The target is the UPF0179 protein DRJ33_06715 from a Candidatus Verstraetearchaeota archaeon.

Target sequence: MTPMAKKVLTLIGVRQARVGYKFVFERLLPECKLCDLYQVCMESLEPGRVYVVIGVRDIFHSCPIHEKGVRVVEVQEAEVEATVKPQFAVEGGIITFNPIKCENANCPYASLCMPIGLRPGDKCKIVKVGERIKGSPCGLSLVRVLLQKV

Starting binder: GASEDDKALIGGEGELYRIVMEMKAQESEAEAADIYEERILKRFPKLSDPIAPALFIMVLRVIRAPEEEAKREFERGMERLREILRRLMQ

Folding the sequences together gives this model.
Amino acid sequence: MTPMAKKVLTLIGVRQARVGYKFVFERLLPECKLCDLYQVCMESLEPGRVYVVIGVRDIFHSCPIHEKGVRVVEVQEAEVEATVKPQFAVEGGIITFNPIKCENANCPYASLCMPIGLRPGDKCKIVKVGERIKGSPCGLSLVRVLLQKV
Amino acid sequence: GASEDDKALIGGEGELYRIVMEMKAQESEAEAADIYEERILKRFPKLSDPIAPALFIMVLRVIRAPEEEAKREFERGMERLREILRRLMQ
Repeated sequence: MTPMAKKVLTLIGVRQARVGYKFVFERLLPECKLCDLYQVCMESLEPGRVYVVIGVRDIFHSCPIHEKGVRVVEVQEAEVEATVKPQFAVEGGIITFNPIKCENANCPYASLCMPIGLRPGDKCKIVKVGERIKGSPCGLSLVRVLLQKV
Repeated sequence: GASEDDKALIGGEGELYRIVMEMKAQESEAEAADIYEERILKRFPKLSDPIAPALFIMVLRVIRAPEEEAKREFERGMERLREILRRLMQ
């Protein structure tokens, strides 16, 4: 069995229910408790992760939070761009994510070394190996990769 | 008001349980949703506004529950659905 991102159902507003829509899930807001359906659907999502809509269902519900209603979608955690050391940059490989510590706070690659949506210890598949980063302010030799948490 | 589909859905509890457990057995919730659309929504296209979301809540709770809790979650959901139906019929 090949490690794959977990596909779950959730609800989003009808206007956002399209394949490719990405969002960062934050914790439920107090007004979300007014809708048991919305709360139950959102319980499967992990705060701080980035999700992408990979499928849209013809299942609609009214919801006091969303005046136009909500639509059932399939989501999974999105692929995340990051950096790794060259010895780990193998397409199809499984790595344990460790953010690259950088003392240069204004590094132009900071968002790749400490990307939104991943945490230390996450198991990730390297989906794609990209370009090498040369001349980074930290002096490290790094490779741009696309990671999928598994 | 209660619809005829509300009554038929709830009156067919045994078959509904088998469908939901088939959904639970799927490799993903996406595959479970295929069964939901084909075997529930097509059979019961006119579920009332309060029944439809309560049914979906029960289904999600059952398919996400540990195997040993699935029947209990189903029974809780059916109790809720029967309560809603009872109020709609008053």

All structures and outcomes here are computed, and none has been confirmed by experiment.

Does the binder's Arg61Val variant outperform the starting design at binding? Prediction: No, it falls far short. Arg61, on helix 4, rests against the target's Val40, whereas valine only grazes the target's Gln39. The binder's Glu29, Phe56 and Leu60 each lose a contact too. A short, branched side chain probably lacks the reach needed here.

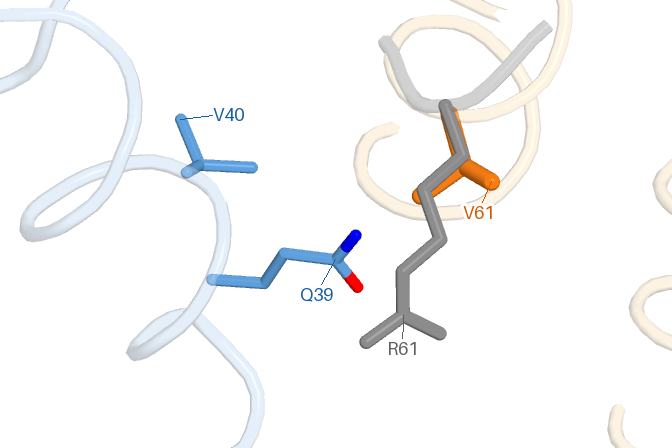
Arg61Val near the target's Gln39 and Val40, with the old side chain in gray, the new in orange and target residues in blue. Throughout, dashed lines are the polar contacts of just the one model drawn; only those that persist from model to model count as bonds in the text.

Could Ile57Ala weaken the interaction with the target? Prediction: Unlikely; it should strengthen it. On helix 4, isoleucine touches the target's Asp36 and Leu37, and alanine retains Leu37. The binder gives up some contacts with the target's Val40 and Cys41, but its Ala54 now meets the target's Asp36, and its Arg80 forms a salt bridge there. Less bulk may let the helices settle against that aspartate. This becomes the best design so far.

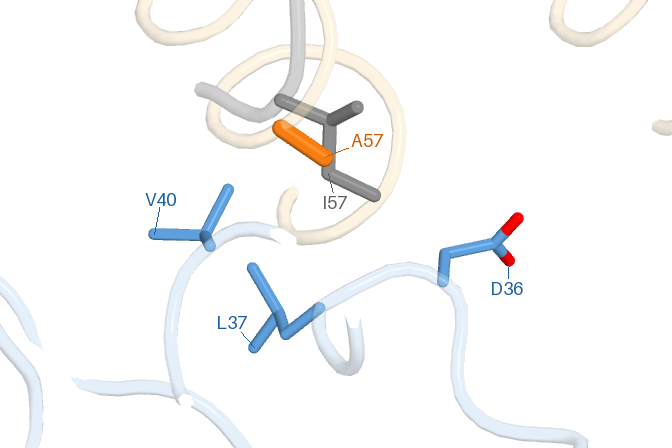
Ile57Ala beside the target's Asp36, Leu37 and Val40.

Does Pro53Leu/Arg64Met weaken or strengthen the binder's association with the target? Prediction: Weakens it greatly. Both positions lie on helix 4, where Pro53 sits against the target's Leu37 and His61, and Arg64 hydrogen-bonds to the backbone of the target's Leu9. Methionine's side chain cannot replace that bond, but the model finds no reliable placement for this variant, and either mutation could be responsible. Both are dropped.

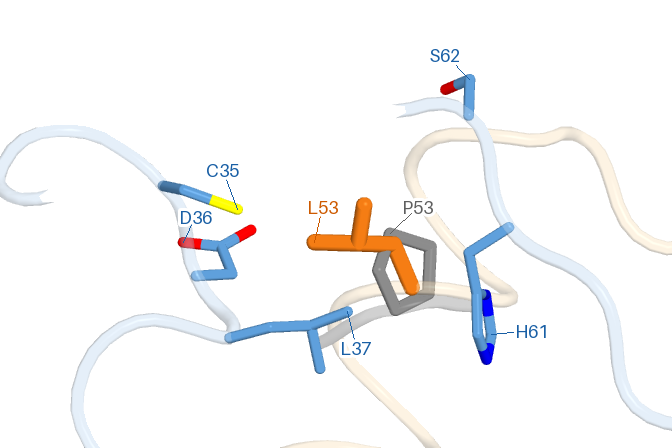
Pro53Leu near the target's Leu37, His61 and Ser62.

Is Glu29Met better, worse or a tie for binding? Prediction: Much worse. Glu29, on helix 3, both touches the target's Leu9 and hydrogen-bonds to its backbone. Methionine keeps the touch and loses the bond. A strand's backbone presumably needs a polar partner here, so glutamate stays.

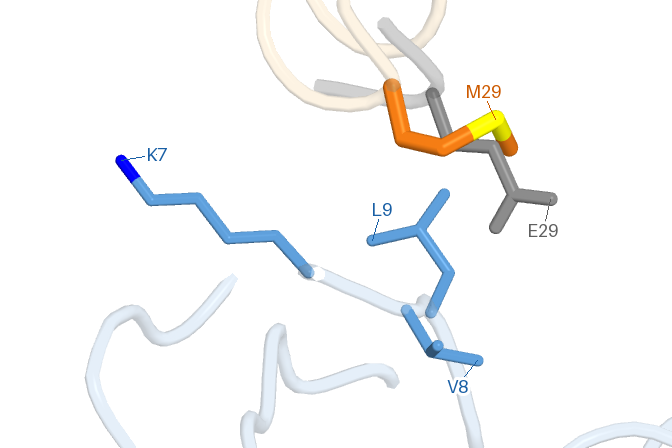
Glu29Met beside the target's Lys7, Val8 and Leu9.

Suppose someone swaps in Leu60Met. Is that an upgrade for binding? Prediction: Yes, an upgrade. Leucine at this helix 4 position contacts the target's Val40, while methionine spans both Val40 and Leu9. The binder's Arg61 also comes to lie against the target's Gln39. A longer, flexible hydrophobic chain seems suited to bridging the two nonpolar residues, and the mutation is carried forward.

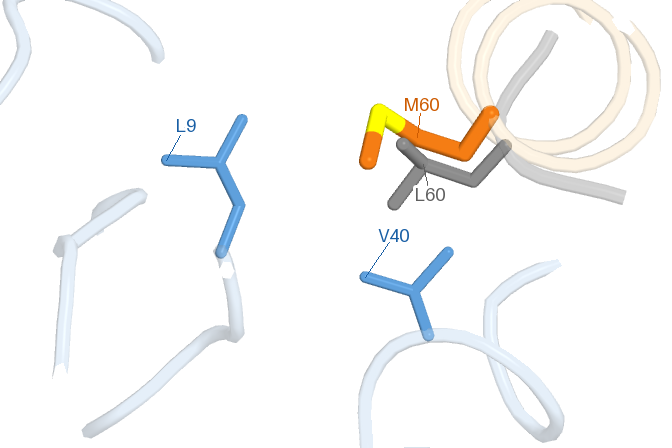
Leu60Met with the target's Leu9 and Val40.

What is the verdict on Glu29Tyr/Ala33Glu: tighter, looser or the same binding? Prediction: Far looser. On helix 3, the mutations replace the glutamate bonded to the target's Leu9 and the alanine nestled against the target's Arg57. The variant cannot be placed with confidence. Losing Glu29 may be enough, as the methionine round suggests, so the effect of Glu33 remains unknown. Neither is kept.

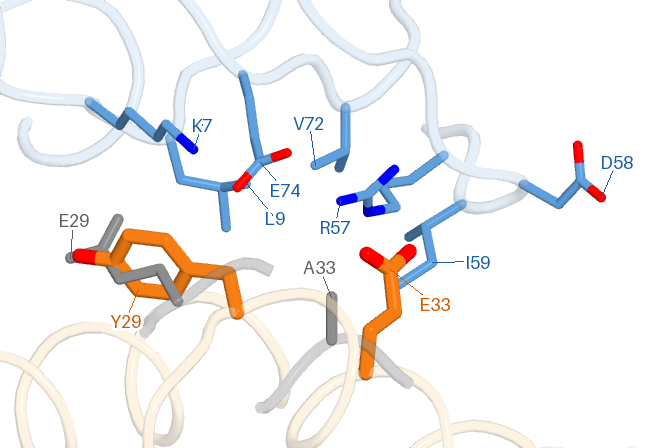
Glu29Tyr/Ala33Glu near the target's Lys7, Leu9, Arg57 and Ile59.

Does Ala30Val/Ala57Val bind more strongly than the best design so far? Prediction: No, it underperforms. On helix 3, Val30 keeps alanine's contact with the target's Glu74 and adds Lys7 and a backbone hydrogen bond to Arg57. Val57 trades the target's Asp36 for Val40, and the binder's Ala54 loses Asp36 too. Branching at position 57 may be the cost, echoing isoleucine, though this pair cannot isolate it. Both alanines stay.

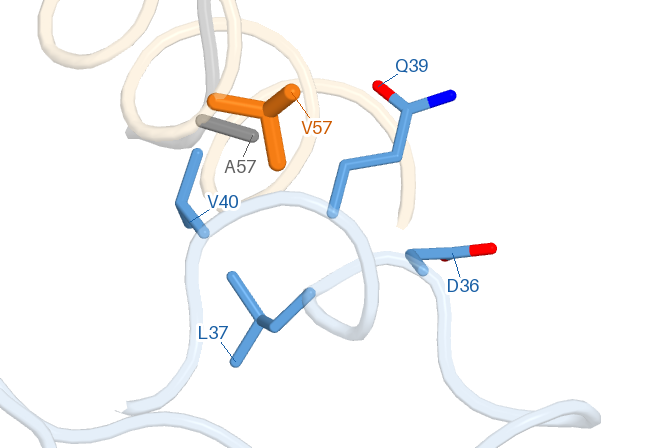
Ala57Val among the target's Asp36, Leu37, Gln39 and Val40.

Could Glu37Asn loosen the binder's hold? Prediction: Unlikely; it should stay similar. Glu37, on helix 3, forms a salt bridge with the target's Arg57 and lies against Ile59. Asparagine keeps only the Ile59 contact. The bridge may be dispensable because the binder's Asp34 pairs with the same arginine. With nothing gained, glutamate remains.

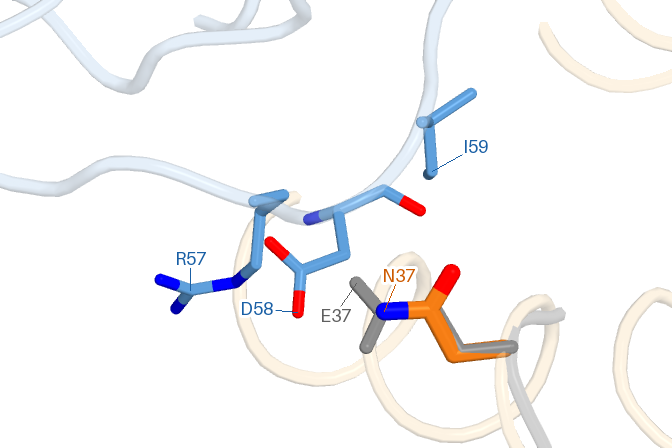
Glu37Asn near the target's Arg57, Asp58 and Ile59.

Does Ala57Phe/Arg80Tyr strengthen the association or weaken it? Prediction: Weakens it sharply. Phenylalanine adds the target's Gln39 to alanine's Asp36 and Leu37 contacts. On helix 5, tyrosine turns the salt bridge with the target's Asp36 into a neutral hydrogen bond, and the binder's Ala54 loses touch with that aspartate. Crowding, the lost charge or both may be to blame, and the pair is discarded.

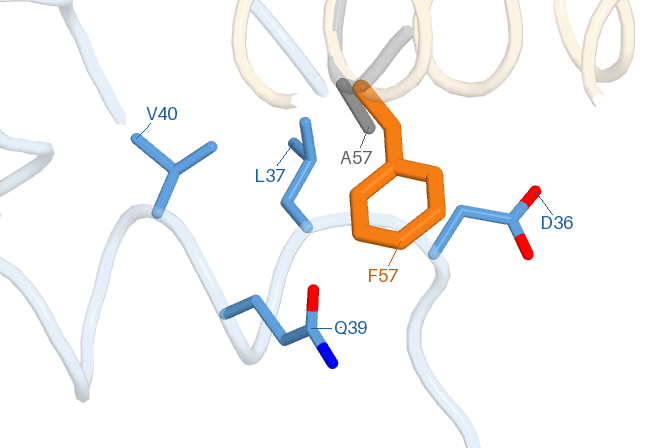
Ala57Phe beside the target's Asp36, Leu37 and Gln39.

Would you tag Arg61Gln as better, worse or a tie? Prediction: A tie. Like arginine, glutamine lies against the target's Gln39, and it adds a hydrogen bond there. Set beside the earlier valine, this suggests that length and polarity matter more than positive charge. Arginine is retained.

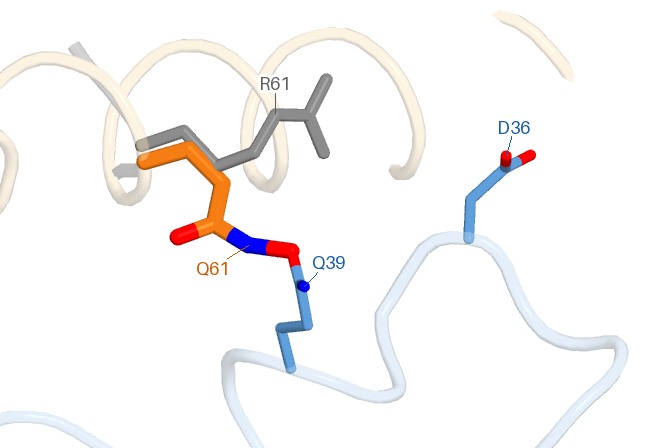
Arg61Gln near the target's Asp36 and Gln39.

Would swapping in Glu29Trp/Arg64Trp be an upgrade for binding? Prediction: No, a downgrade. Trp29 still touches the target's Leu9, and Trp64 spreads across the target's Gln39, Val40 and Ser44. However, the hydrogen bonds that both original residues make to the Leu9 backbone disappear. Aromatic surface apparently cannot make up for them, so the pair is set aside.

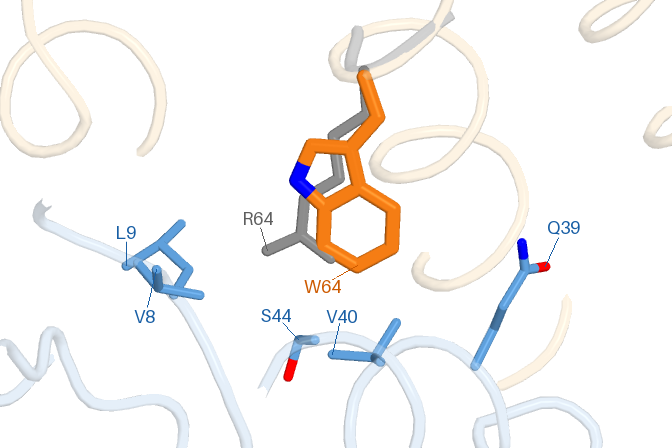
Arg64Trp near the target's Leu9, Gln39, Val40 and Ser44.

Is binding tighter, looser or the same with Ala57Gly? Prediction: About the same. Alanine rests on the target's Asp36 and Leu37, while glycine merely brushes these and Val40. Staying out of the way seems to count for more here than the methyl group's contacts. Alanine stays.

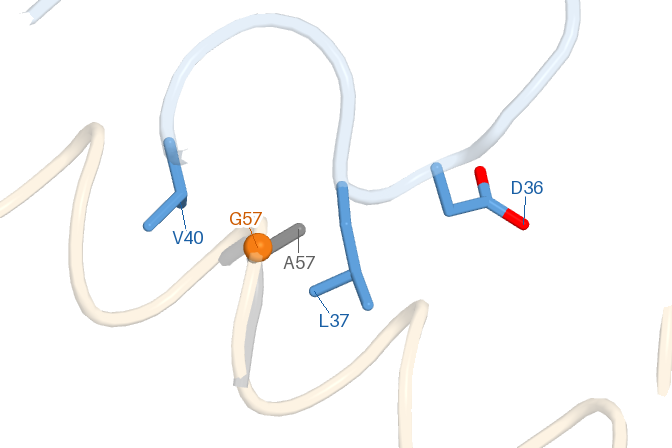
Ala57Gly beside the target's Asp36, Leu37 and Val40.

Does Ala33Val outperform the best design so far at binding? Prediction: No, they perform alike. Valine preserves alanine's contact with the target's Arg57 and also reaches Leu9. There is evidently room on this part of helix 3, though the contacts do not explain why filling it brings no gain. The mutation is not adopted.

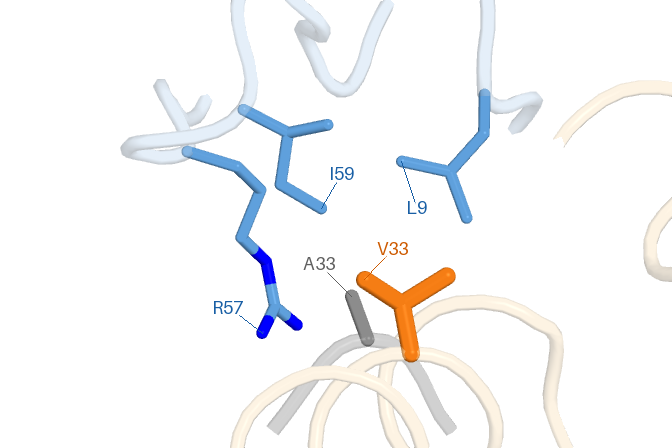
Ala33Val near the target's Leu9, Arg57 and Ile59.

Could Ala30Leu/Pro53Ser weaken the interaction? Prediction: Unlikely; it should strengthen it. Leu30 keeps the target's Glu74 and gains Lys7, whose long side chain offers nonpolar surface, along with a backbone hydrogen bond to the target's Arg57. Ser53 still touches the target's Leu37 and hydrogen-bonds to His61, where proline only rested. The binder's Glu29 gains the target's Val8, while its Ala54 loses the target's Asp36. Either mutation could supply the benefit, and both are carried forward.

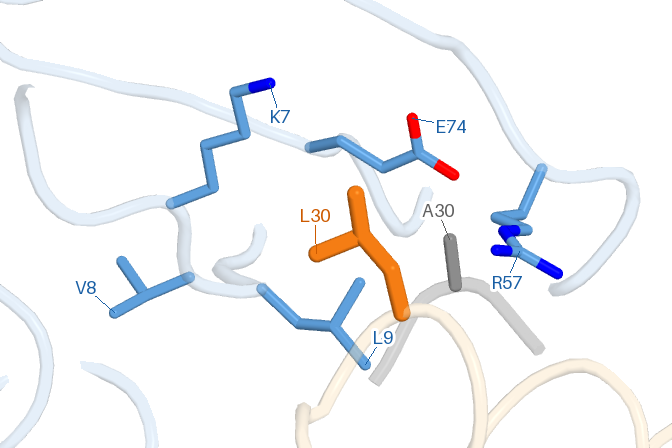
Ala30Leu near the target's Lys7, Arg57 and Glu74.

Does Ser53Ala weaken or strengthen the association? Prediction: It does neither, to any clear degree. Alanine keeps the contact with the target's Leu37 but cannot bond to His61. That bond therefore seems to contribute little, so the previous gain may come from Leu30 or from removing proline. Serine stays.

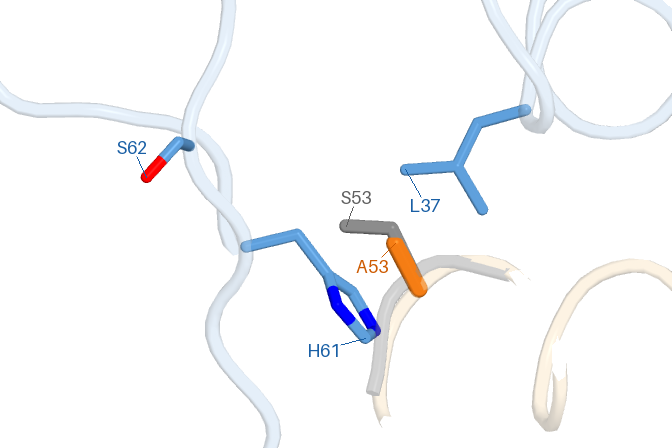
Ser53Ala beside the target's Leu37, His61 and Ser62.

Is Arg76Ile better, worse or a tie? Prediction: A tie. Neither side chain at this helix 5 position makes lasting contact with the target, which probably explains the indifference. The binder's Arg61 picks up a hydrogen bond to the target's Gln39 without evident benefit, and the mutation is left behind.

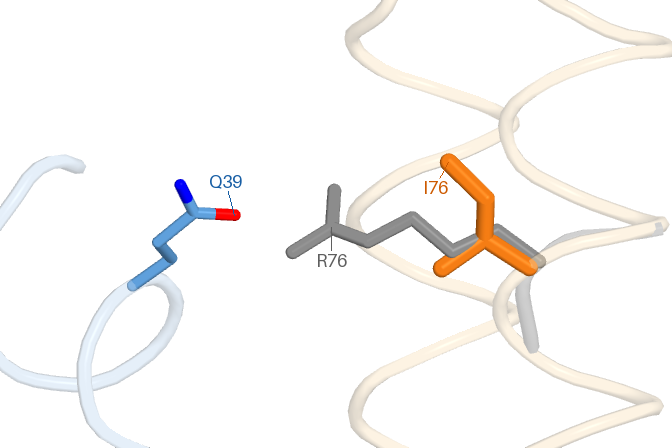
Arg76Ile, shown with the target's Gln39.

Suppose Tyr36Arg/Arg64Lys goes in. Does binding improve? Prediction: No, it is a steep downgrade. Tyrosine on helix 3 covers the target's hydrophobic Ile59, which arginine hardly reaches. Lys64 keeps the positive charge but loses the bond to the target's Leu9 backbone and just skims Ser44. The binder shifts, and its Glu29 and Ala57 lose their packing on the target's Leu9 and Leu37, respectively. Either mutation could drive this, and neither is kept.

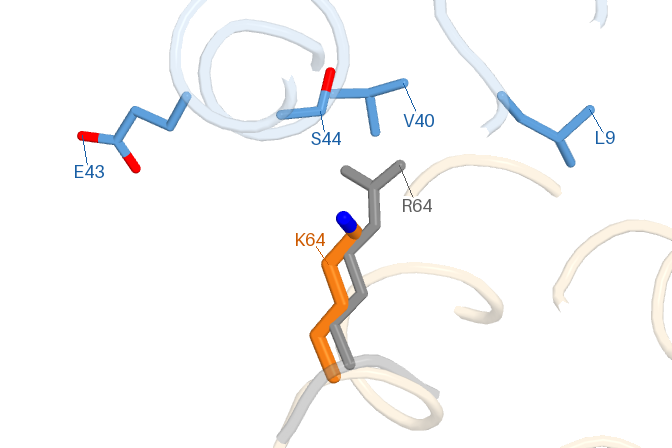
Arg64Lys near the target's Leu9, Val40, Glu43 and Ser44.

What about Ala52Thr: tighter, looser or the same? Prediction: Much the same. At this helix 4 position, both residues make only glancing contact with the target's His61, so the added hydroxyl likely has little to do. Alanine is retained.

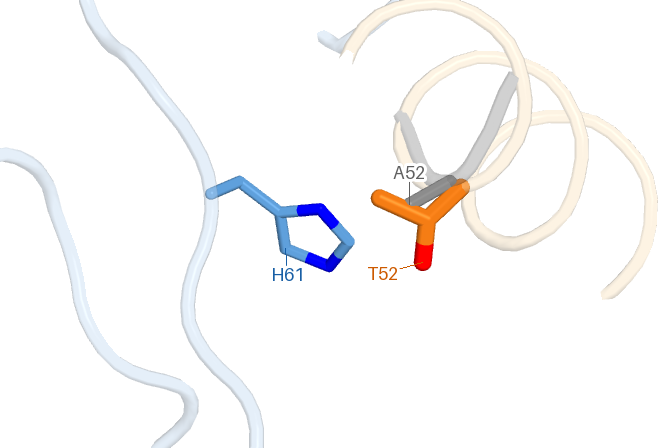
Ala52Thr near the target's His61.

The best design overall carries Ala30Leu/Pro53Ser/Ile57Ala/Leu60Met. It has a confidently modelled interface and is predicted to bind far better than the starting design.

Final binder: GASEDDKALIGGEGELYRIVMEMKAQESELEAADIYEERILKRFPKLSDPIASALFAMVMRVIRAPEEEAKREFERGMERLREILRRLMQ

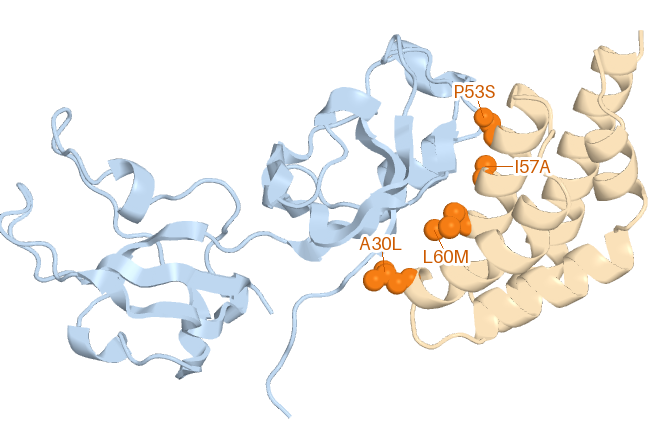
The final complex, with the target in pale blue, the binder in pale orange and side chains that differ from the start as orange spheres.

What does this target want from a binder? The predictions favor polar partners for the backbone of its Leu9, supplied by the binder's Glu29 and Arg64. Every variant replacing either fares worse, although only Glu29 is changed alone. They also favor flexible, hydrophobic Met60 across the target's Leu9 and Val40, a long polar side chain at binder position 61, and alanine or glycine at 57, with Arg80 pairing with the target's Asp36 nearby. Leucine at binder position 30 is favored together with serine or alanine at 53.

The modelled interface also rests on the binder's Phe56 against the target's Leu11, Leu37, His61 and Val72, its Tyr36 and Leu41 against the target's Ile59, and its Asp34 against the target's Arg57, though none is tested singly. Binder positions 33, 37, 52 and 76 tolerate the single mutations tried. The predictions argue against bulk at 57, a short branched residue at 61, and trading hydrogen bonds to the target's backbone for extra nonpolar contact.